Designing a minibinder for a cupin domain-containing protein

The target is a cupin domain-containing protein with this sequence: MAQEYIKFNDTIIHQPDEFSESFASTSTNDSGRTQDGVAHNTFMFTVENFSFKATHMHPWESAQIMQMIVGQQRFKAHYFSPYYGAWRDDYFYVSQGSISAKTLELGAEDLTDLSFNMICINPL

The starting binder has this sequence: SPDDEELLRRAKAVFELAEENGFTLTFSPAQDQEQRVETPEEAIEFARAARSLTVSFDNAKVGPGAAPAILAILFTLIILARRFRRLERERRDQ

Modelled complex:
């Protein structure tokens, strides 16, 4: 059985410890009733959002990911979508994120942790 | 001491670079606690005892060149923290 890996921009990156799906939806402000009394819900756009957390990365591993997400309008991800029940490709962006290093943990002094949410550009 | 003053100057320069680029520096001096660094003097003081150092970014405020700057700031602060801790240990052993 072939092993699937998460890829950013067609490159296998350090696999995350957390990759959790959530959904973000947007409603328009056009909601209301027509003159015949029928309520019309506005068009909603829903996108997949993933919480990405990776720990104990070598500096060059975290640098690779950071160069793809920081100040970038978008990047391609190969990922498993629980919504679609399948591995797929789509484009994502990051709004905010953080990178940290542990200063007192023996044996992990130069390793980094990276955390961010990745938001799909395309709606479901 | 002269070594402490040099470490503080370097920490100040790194803190100012982070501020200029819109990065947020936080330190975790104990588990499940984070403190935002408000001054350069705080950066070196927290690095002495911090379990982790964190740089946060907001893509609304930064461009693609920010990634190397973030990494440089993070690892410079780690190096300064280690130098400071080493100097403190050497003083105790005298």
């Amino acid at each position: 059985m072939a092993q699937e890996y998460i890829k950013f921009n067609d490159t296998i990156i350090h696999q995350p410890d957390e990759f959790s799906e959530s959904f973000a939806s947007t409603s328009t402000n056009d909601s209301g009733r027509t003159q015949d009394g029928v309520a019309h819900n506005t068009f909603m756009f829903t996108v997949e959002n993933f919480s990405f957390k990776a720990t104990h990365m070598h500096p060059w591993e975290s640098a690779q990911i950071m160069q793809m997400i920081v100040g970038q309008q978008r990047f391609k991800a190969h990922y498993f979508s629980p919504y679609y029940g399948a591995w797929r490709d789509d484009y994502f962006y990051v709004s905010q994120g953080s990178i940290s290093a542990k200063t007192l943990e023996l044996g992990a002094e130069d390793l980094t942790d990276l955390s961010f949410n990745m938001i799909c550009i395309n709606p479901l | 001491s002269p070594d402490d003053e040099e470490l503080l100057r370097r920490a100040k320069a790194v803190f100012e670079l982070a501020e200029e680029n819109g990065f947020t520096l936080t330190f975790s001096p104990a588990q499940d606690q984070e403190q935002r660094v408000e001054t350069p003097e705080e950066a070196i003081e927290f690095a002495r005892a911090a379990r982790s150092l964190t740089v946060s970014f907001d893509n609304a405020k930064v461009g693609p060149g920010a990634a190397p700057a973030i990494l440089a700031i993070l690892f410079t602060l780690i190096i300064l923290a280690r130098r400071f801790r080493r100097l403190e240990r050497e003083r105790r052993d005298q």

All structures and changes in binding described here are computed, not measured.

1. The binder's Phe57, on its second strand, rests against the target's Met66, Val70, Val94, Gln96 and Gly97. Does leucine in place of Phe57 affect binding? It seems to: predicted binding weakens sharply. Leucine keeps the backbone hydrogen bond to Gly97 but loses the packing, probably because it cannot cover this largely nonpolar patch as a broad ring does. The starting design remains the baseline, the best so far, on which each step builds.

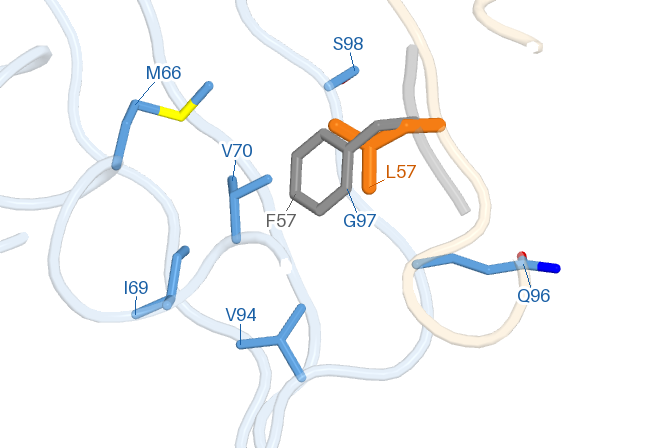
Leucine replaces Phe57 near the target's Met66, Val70 and Val94, with the old side chain gray, the new one orange and target residues blue. Only one of the repeated predictions is pictured each time, with dashes for its possible hydrogen bonds; the text follows the consensus of the predictions, so the two can differ.

2. The binder's loop residue Ala50 hydrogen-bonds through its backbone to the target's Thr103, and nearby Ser52 touches the target's Lys102. Is binding weaker or stronger with threonine in place of Ala50 and asparagine in place of Ser52? Weaker, by prediction, so the baseline stays. The hydrogen bond disappears, and the new residues only graze the target. Either larger side chain may disturb the fit.

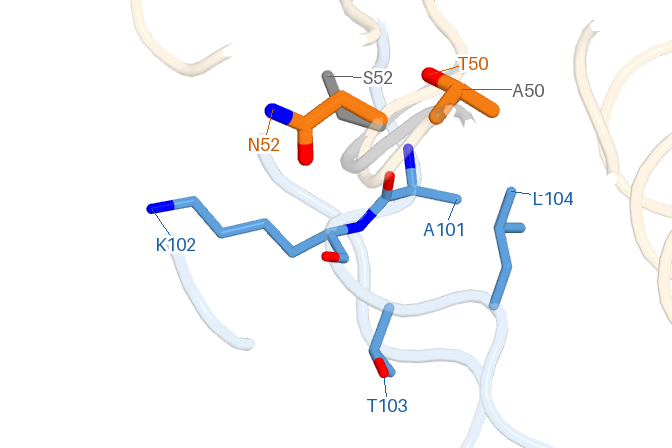
Thr50 and Asn52 are shown with the target's Ala101, Lys102, Thr103 and Leu104.

3. The binder's Leu53 pairs backbone to backbone with the target's Ala101, while Leu74, on the binder's third helix, covers target residues Ile99, Ser100 and Ala101. Do methionine in place of Leu53 and alanine in place of Leu74 loosen the hold? Yes, the modelled hold is reduced, and both are dropped. Methionine preserves the pairing, but alanine reaches only Ile99. Lost nonpolar bulk is a plausible cause, though methionine may contribute.

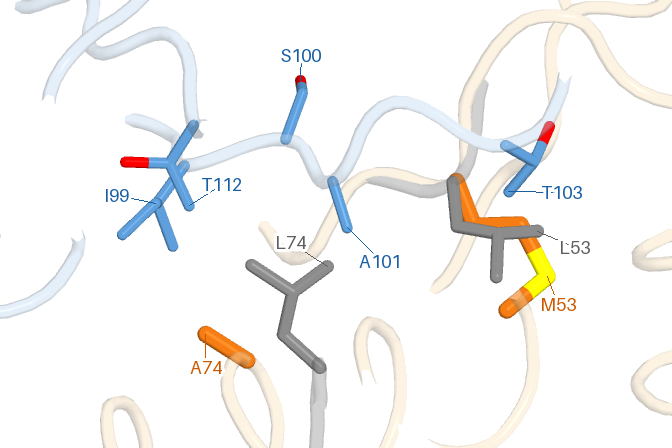
Met53 and Ala74 are shown near the target's Ile99, Ser100 and Ala101.

4. Thr54, on the binder's second strand, lies against the target's Ser100. Is it true that valine in place of Thr54 would impair recognition? True, recognition is predicted to suffer, so threonine stays. Valine still touches Ser100, but binder residues Ala50 and Arg85 each lose a hydrogen bond to the target's Thr103. The two side chains are similar in shape, which suggests that a hydroxyl suits this polar neighbor better than a methyl.

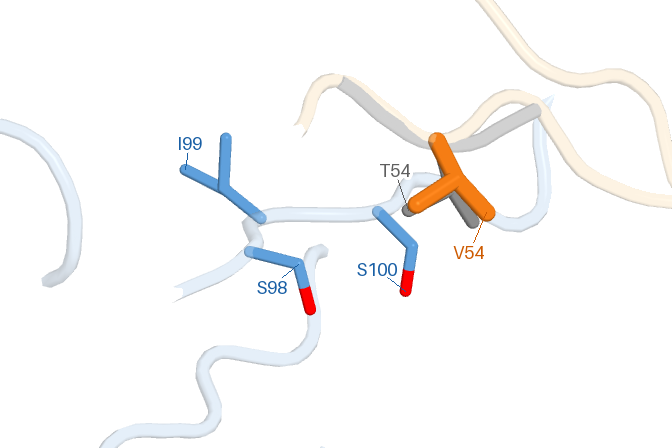
Valine replaces Thr54 beside the target's Ser98, Ile99 and Ser100.

5. The binder's Phe57 spans the patch around the target's Met66, Val70 and Val94. Would tyrosine in place of Phe57 damage the interface? No, predicted binding holds about level, and the baseline is unchanged. Tyrosine packs against the target's Val70, Gly97 and Ser98 and keeps the backbone bond, though it leaves Met66, Val94 and Gln96. An aromatic ring appears to serve here even with altered contacts.

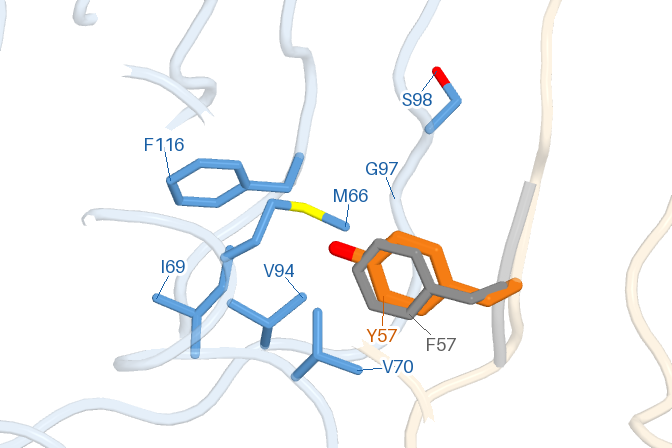
Tyrosine replaces Phe57 among the target's Met66, Val70, Gly97 and Ser98.

6. Besides its ring contacts, the binder's Phe57 makes a backbone hydrogen bond to the target's Gly97. Does glycine in place of Phe57 strengthen the hold? No, computed binding gets much weaker, and phenylalanine stays. As with leucine, the backbone bond survives while the packing vanishes. Taken together, these substitutions suggest that strand pairing needs the support of an aromatic side chain here.

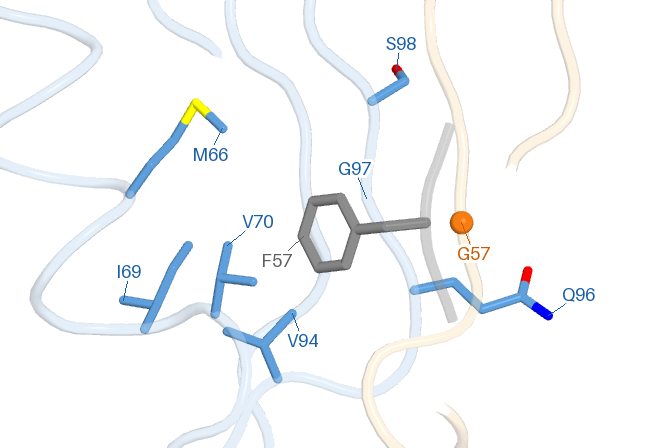
Glycine replaces Phe57 near the target's Val70, Val94 and Gly97.

7. Arg82, on the binder's third helix, forms a salt bridge with the target's Asp110, and both touches Glu109 and hydrogen-bonds to its backbone. Does alanine in place of Arg82 affect binding? It seems to: predicted binding weakens, so arginine is retained. Alanine makes no lasting contact, presumably because this acidic loop calls for a long, positively charged partner.

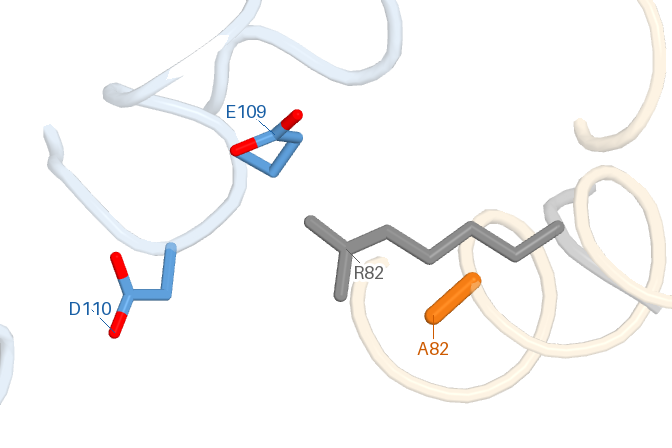
Alanine replaces Arg82 opposite the target's Glu109 and Asp110.

8. The binder's loop residue Val62 just brushes the target's Val70 and Gly71, and its Leu74 covers target residues Ile99 to Ala101. Is binding weaker or stronger with isoleucine in place of Val62 and glutamine in place of Leu74? Much weaker in the prediction, and neither is kept. Isoleucine stays as peripheral as valine. Glutamine hydrogen-bonds to the target's Ser62 and touches Ile99 and Thr112, but leaves Ser100 and Ala101. Burying a polar amide may be costly, although the mutations are not separated.

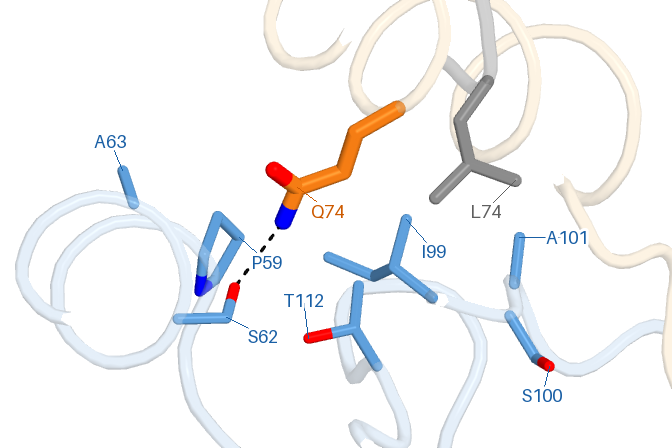
Glutamine replaces Leu74 among the target's Ser62, Ile99, Ala101 and Thr112.

9. The binder's Leu74 sits over the target's Ile99, Ser100 and Ala101. Does phenylalanine in place of Leu74 loosen the hold? No, the predicted hold becomes firmer, and this design becomes the baseline. The ring keeps those contacts and adds the target's Thr112. Binder residues Ile78 and Arg82 now reach the target's Leu104 and Leu106, respectively, though backbone bonds to Thr103 are lost. A large nonpolar group seems to fill this space best, consistent with the alanine and glutamine results.

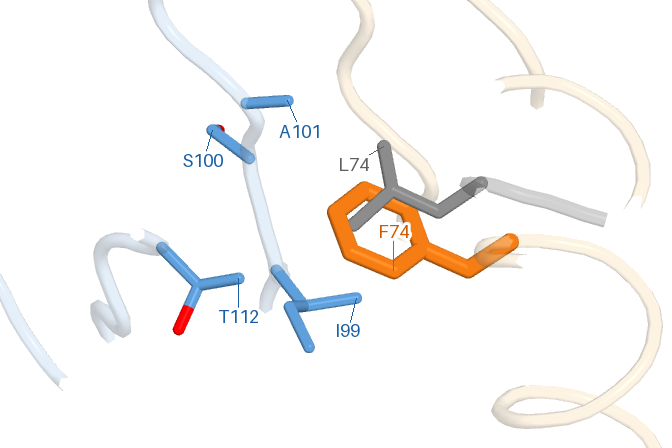
Phenylalanine replaces Leu74 beside the target's Ile99, Ser100, Ala101 and Thr112.

10. Phe15 and Glu45, on the binder's first and second helices, have no stable contact with the target. Is it true that lysine in place of Phe15 and alanine in place of Glu45 would impair recognition? True, modelled recognition is impaired, and both are discarded. Neither new residue reaches the target, so the contacts do not explain the loss.

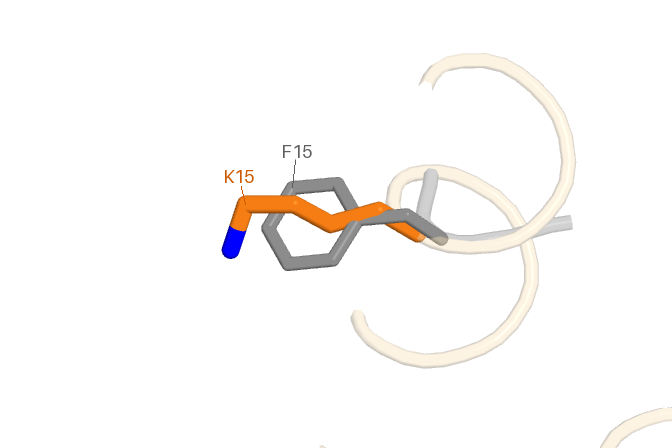
Lysine replaces Phe15, with no target residue near enough to draw.

11. On the binder's third helix, Ile78 meets the target's Ala101 and Leu104, while Arg82 touches Leu106 and forms a salt bridge with Asp110. Would leucine in place of Ile78 and tyrosine in place of Arg82 damage the interface? Yes, binding is expected to suffer, so the baseline stands. Leucine only skims its neighbors. Tyrosine lies against the target's Leu104, Leu106 and Glu109 but forms no salt bridge. The lost charge echoes step 7, though looser packing at position 78 may also matter.

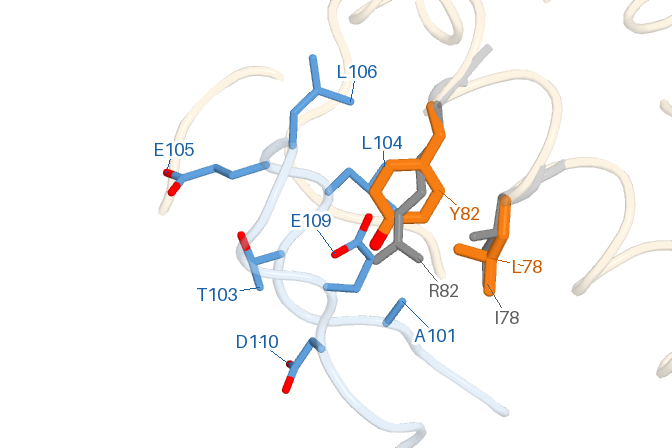
Leu78 and Tyr82 are shown with the target's Ala101, Leu104, Leu106 and Asp110.

12. Phe46, on the binder's second helix, makes only glancing contact with the target's Leu104. Does leucine in place of Phe46 strengthen the hold? No, predicted binding stays roughly where it was, and the mutation is not adopted. Leucine has no persistent target contact, suggesting that the ring's light touch contributes little.

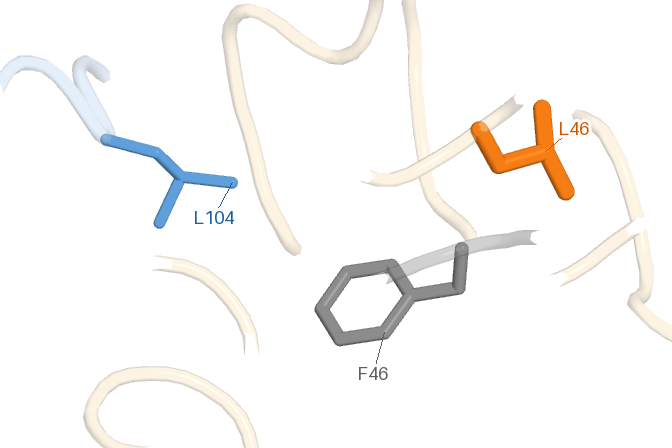
Leucine replaces Phe46 near the target's Leu104.

13. Of the binder's loop residues Ala50 and Pro64, the first now grazes the target's Leu104 and the second has no regular contact. Do glutamate in place of Ala50 and methionine in place of Pro64 affect binding? They seem to: computed binding weakens greatly, and both are dropped. Glutamate presses against Leu104, methionine stays clear of the target, and the binder's third helix loses contacts with Leu104 and Leu106. A charge beside leucine, or a loop loosened by losing proline, could be responsible.

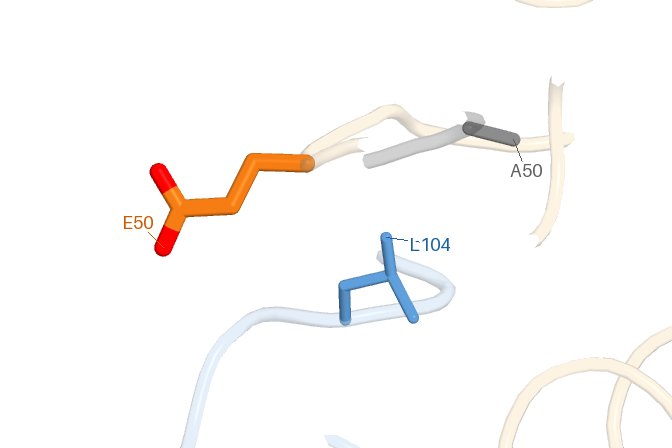
Glutamate replaces Ala50 beside the target's Leu104, with the earlier binder superimposed on the new model.

14. The binder's Leu53 pairs with the backbone of the target's Ala101, and its helical Ala81 lightly touches the target's Leu104. Is binding weaker or stronger with methionine in place of Leu53 and glycine in place of Ala81? Weaker, by prediction, leaving the baseline unchanged. The pairing persists, while glycine loses touch with the target and may destabilize the helix. Methionine also features in step 3, but never alone, so its role is uncertain.

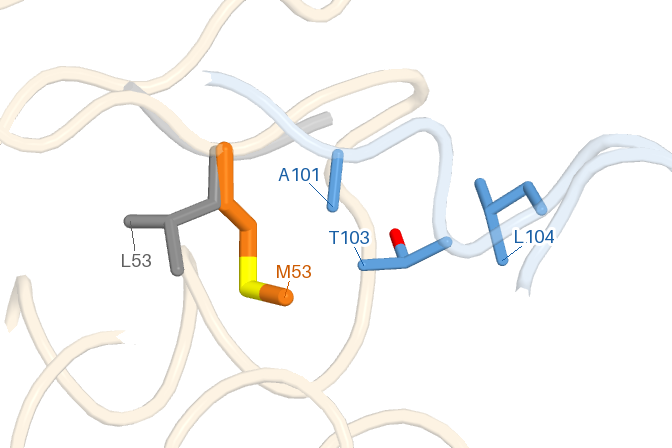
Methionine replaces Leu53 near the target's Ala101, Thr103 and Leu104.

15. Ile70, on the binder's third helix, nestles against the target's Met66 and Val70. Does leucine in place of Ile70 loosen the hold? No, the modelled hold is about the same, and isoleucine stays. Leucine keeps both contacts, so this spot apparently accepts either branched nonpolar shape.

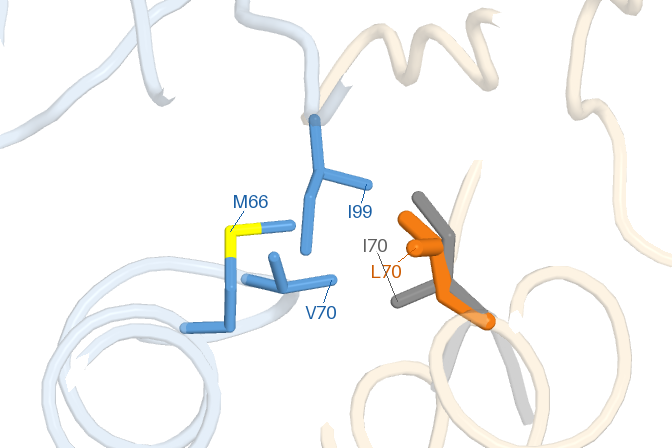
Leucine replaces Ile70 beside the target's Met66, Val70 and Ile99.

16. The binder's strand residue Asp58 touches and hydrogen-bonds to the target's Gln96, and its helical Ala67 sits against the target's Gln67 and Val70. Is it true that phenylalanine in place of Asp58 and asparagine in place of Ala67 would impair recognition? True, predicted recognition is impaired, and neither is kept. Phenylalanine touches Gln96 without bonding to it. Asparagine bonds to the backbones of Gln67 and Val70 but stops packing against Val70. The new bonds may not repay those losses.

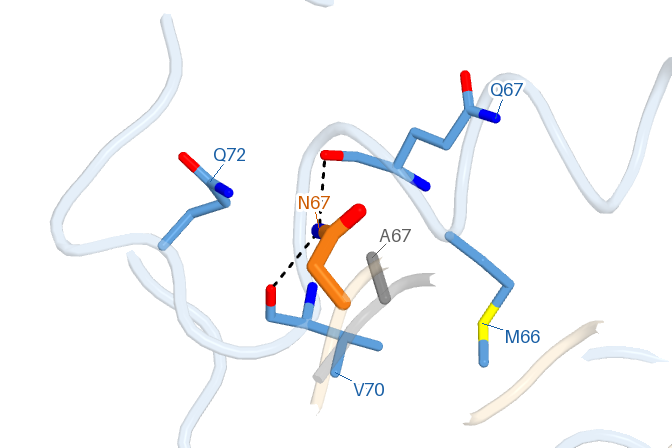
Asparagine replaces Ala67 near the target's Met66, Gln67, Val70 and Gln72.

17. Phe15 and Phe84, on the binder's first and third helices, make no sustained contact with the target. Would valine in place of Phe15 and leucine in place of Phe84 damage the interface? No, binding is predicted to benefit, and both are carried forward. Neither new residue contacts the target, but the binder's Phe27 now meets the target's Leu104, and Arg82 bonds to the backbone of the target's Ala108. The binder may settle differently, though the contacts cannot credit either mutation.

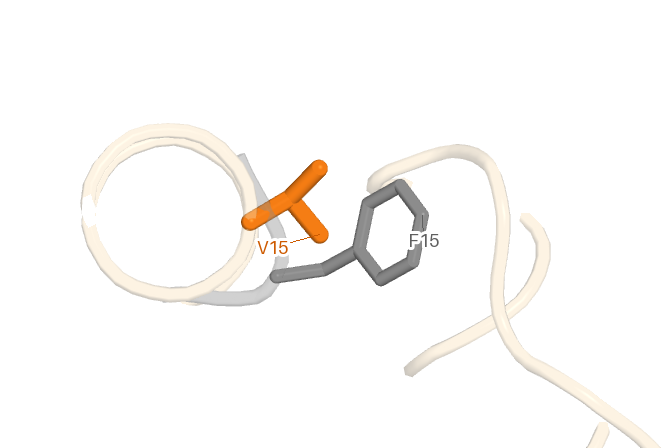
Valine replaces Phe15, with no target residue close enough to be shown.

The best design carries Val15, Phe74 and Leu84. It has a confidently modelled interface and is predicted to bind far better than the starting design. Its sequence is: SPDDEELLRRAKAVVELAEENGFTLTFSPAQDQEQRVETPEEAIEFARAARSLTVSFDNAKVGPGAAPAILAIFFTLIILARRLRRLERERRDQ

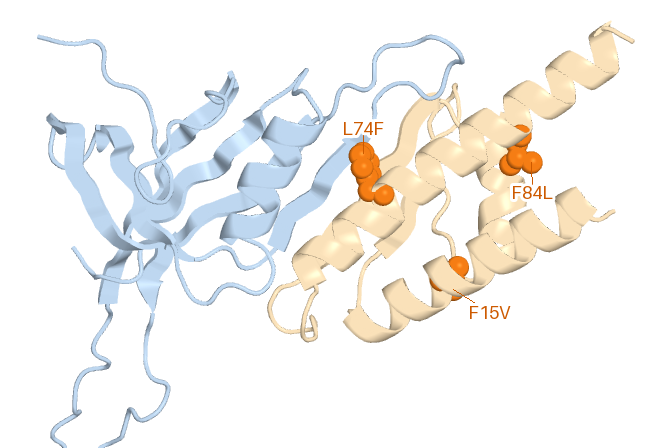
The final complex shows the target in pale blue, the binder in pale orange and the changed side chains as orange spheres.

The predictions favor a binder whose strand pairs with the target's Gly97, Ile99 and Ala101, with a helix packed alongside. They favor an aromatic ring at binder position 57, against the target's Val70 and Gly97, and phenylalanine at 74, over Ile99 to Ala101 and Thr112. Position 70 accepts isoleucine or leucine against the target's Met66. At the polar contacts, they favor the binder's Thr54 beside Ser100, Arg82 opposite Asp110 and, less certainly, Asp58 beside Gln96.

They disfavor leucine or glycine at binder position 57, valine at 54 and loss of the positive charge at 82. Small or polar residues at 74 and larger ones at 50 also look unfavorable, though that evidence comes from paired mutations. Residues away from the interface deserve attention too, since they can shift predicted binding either way.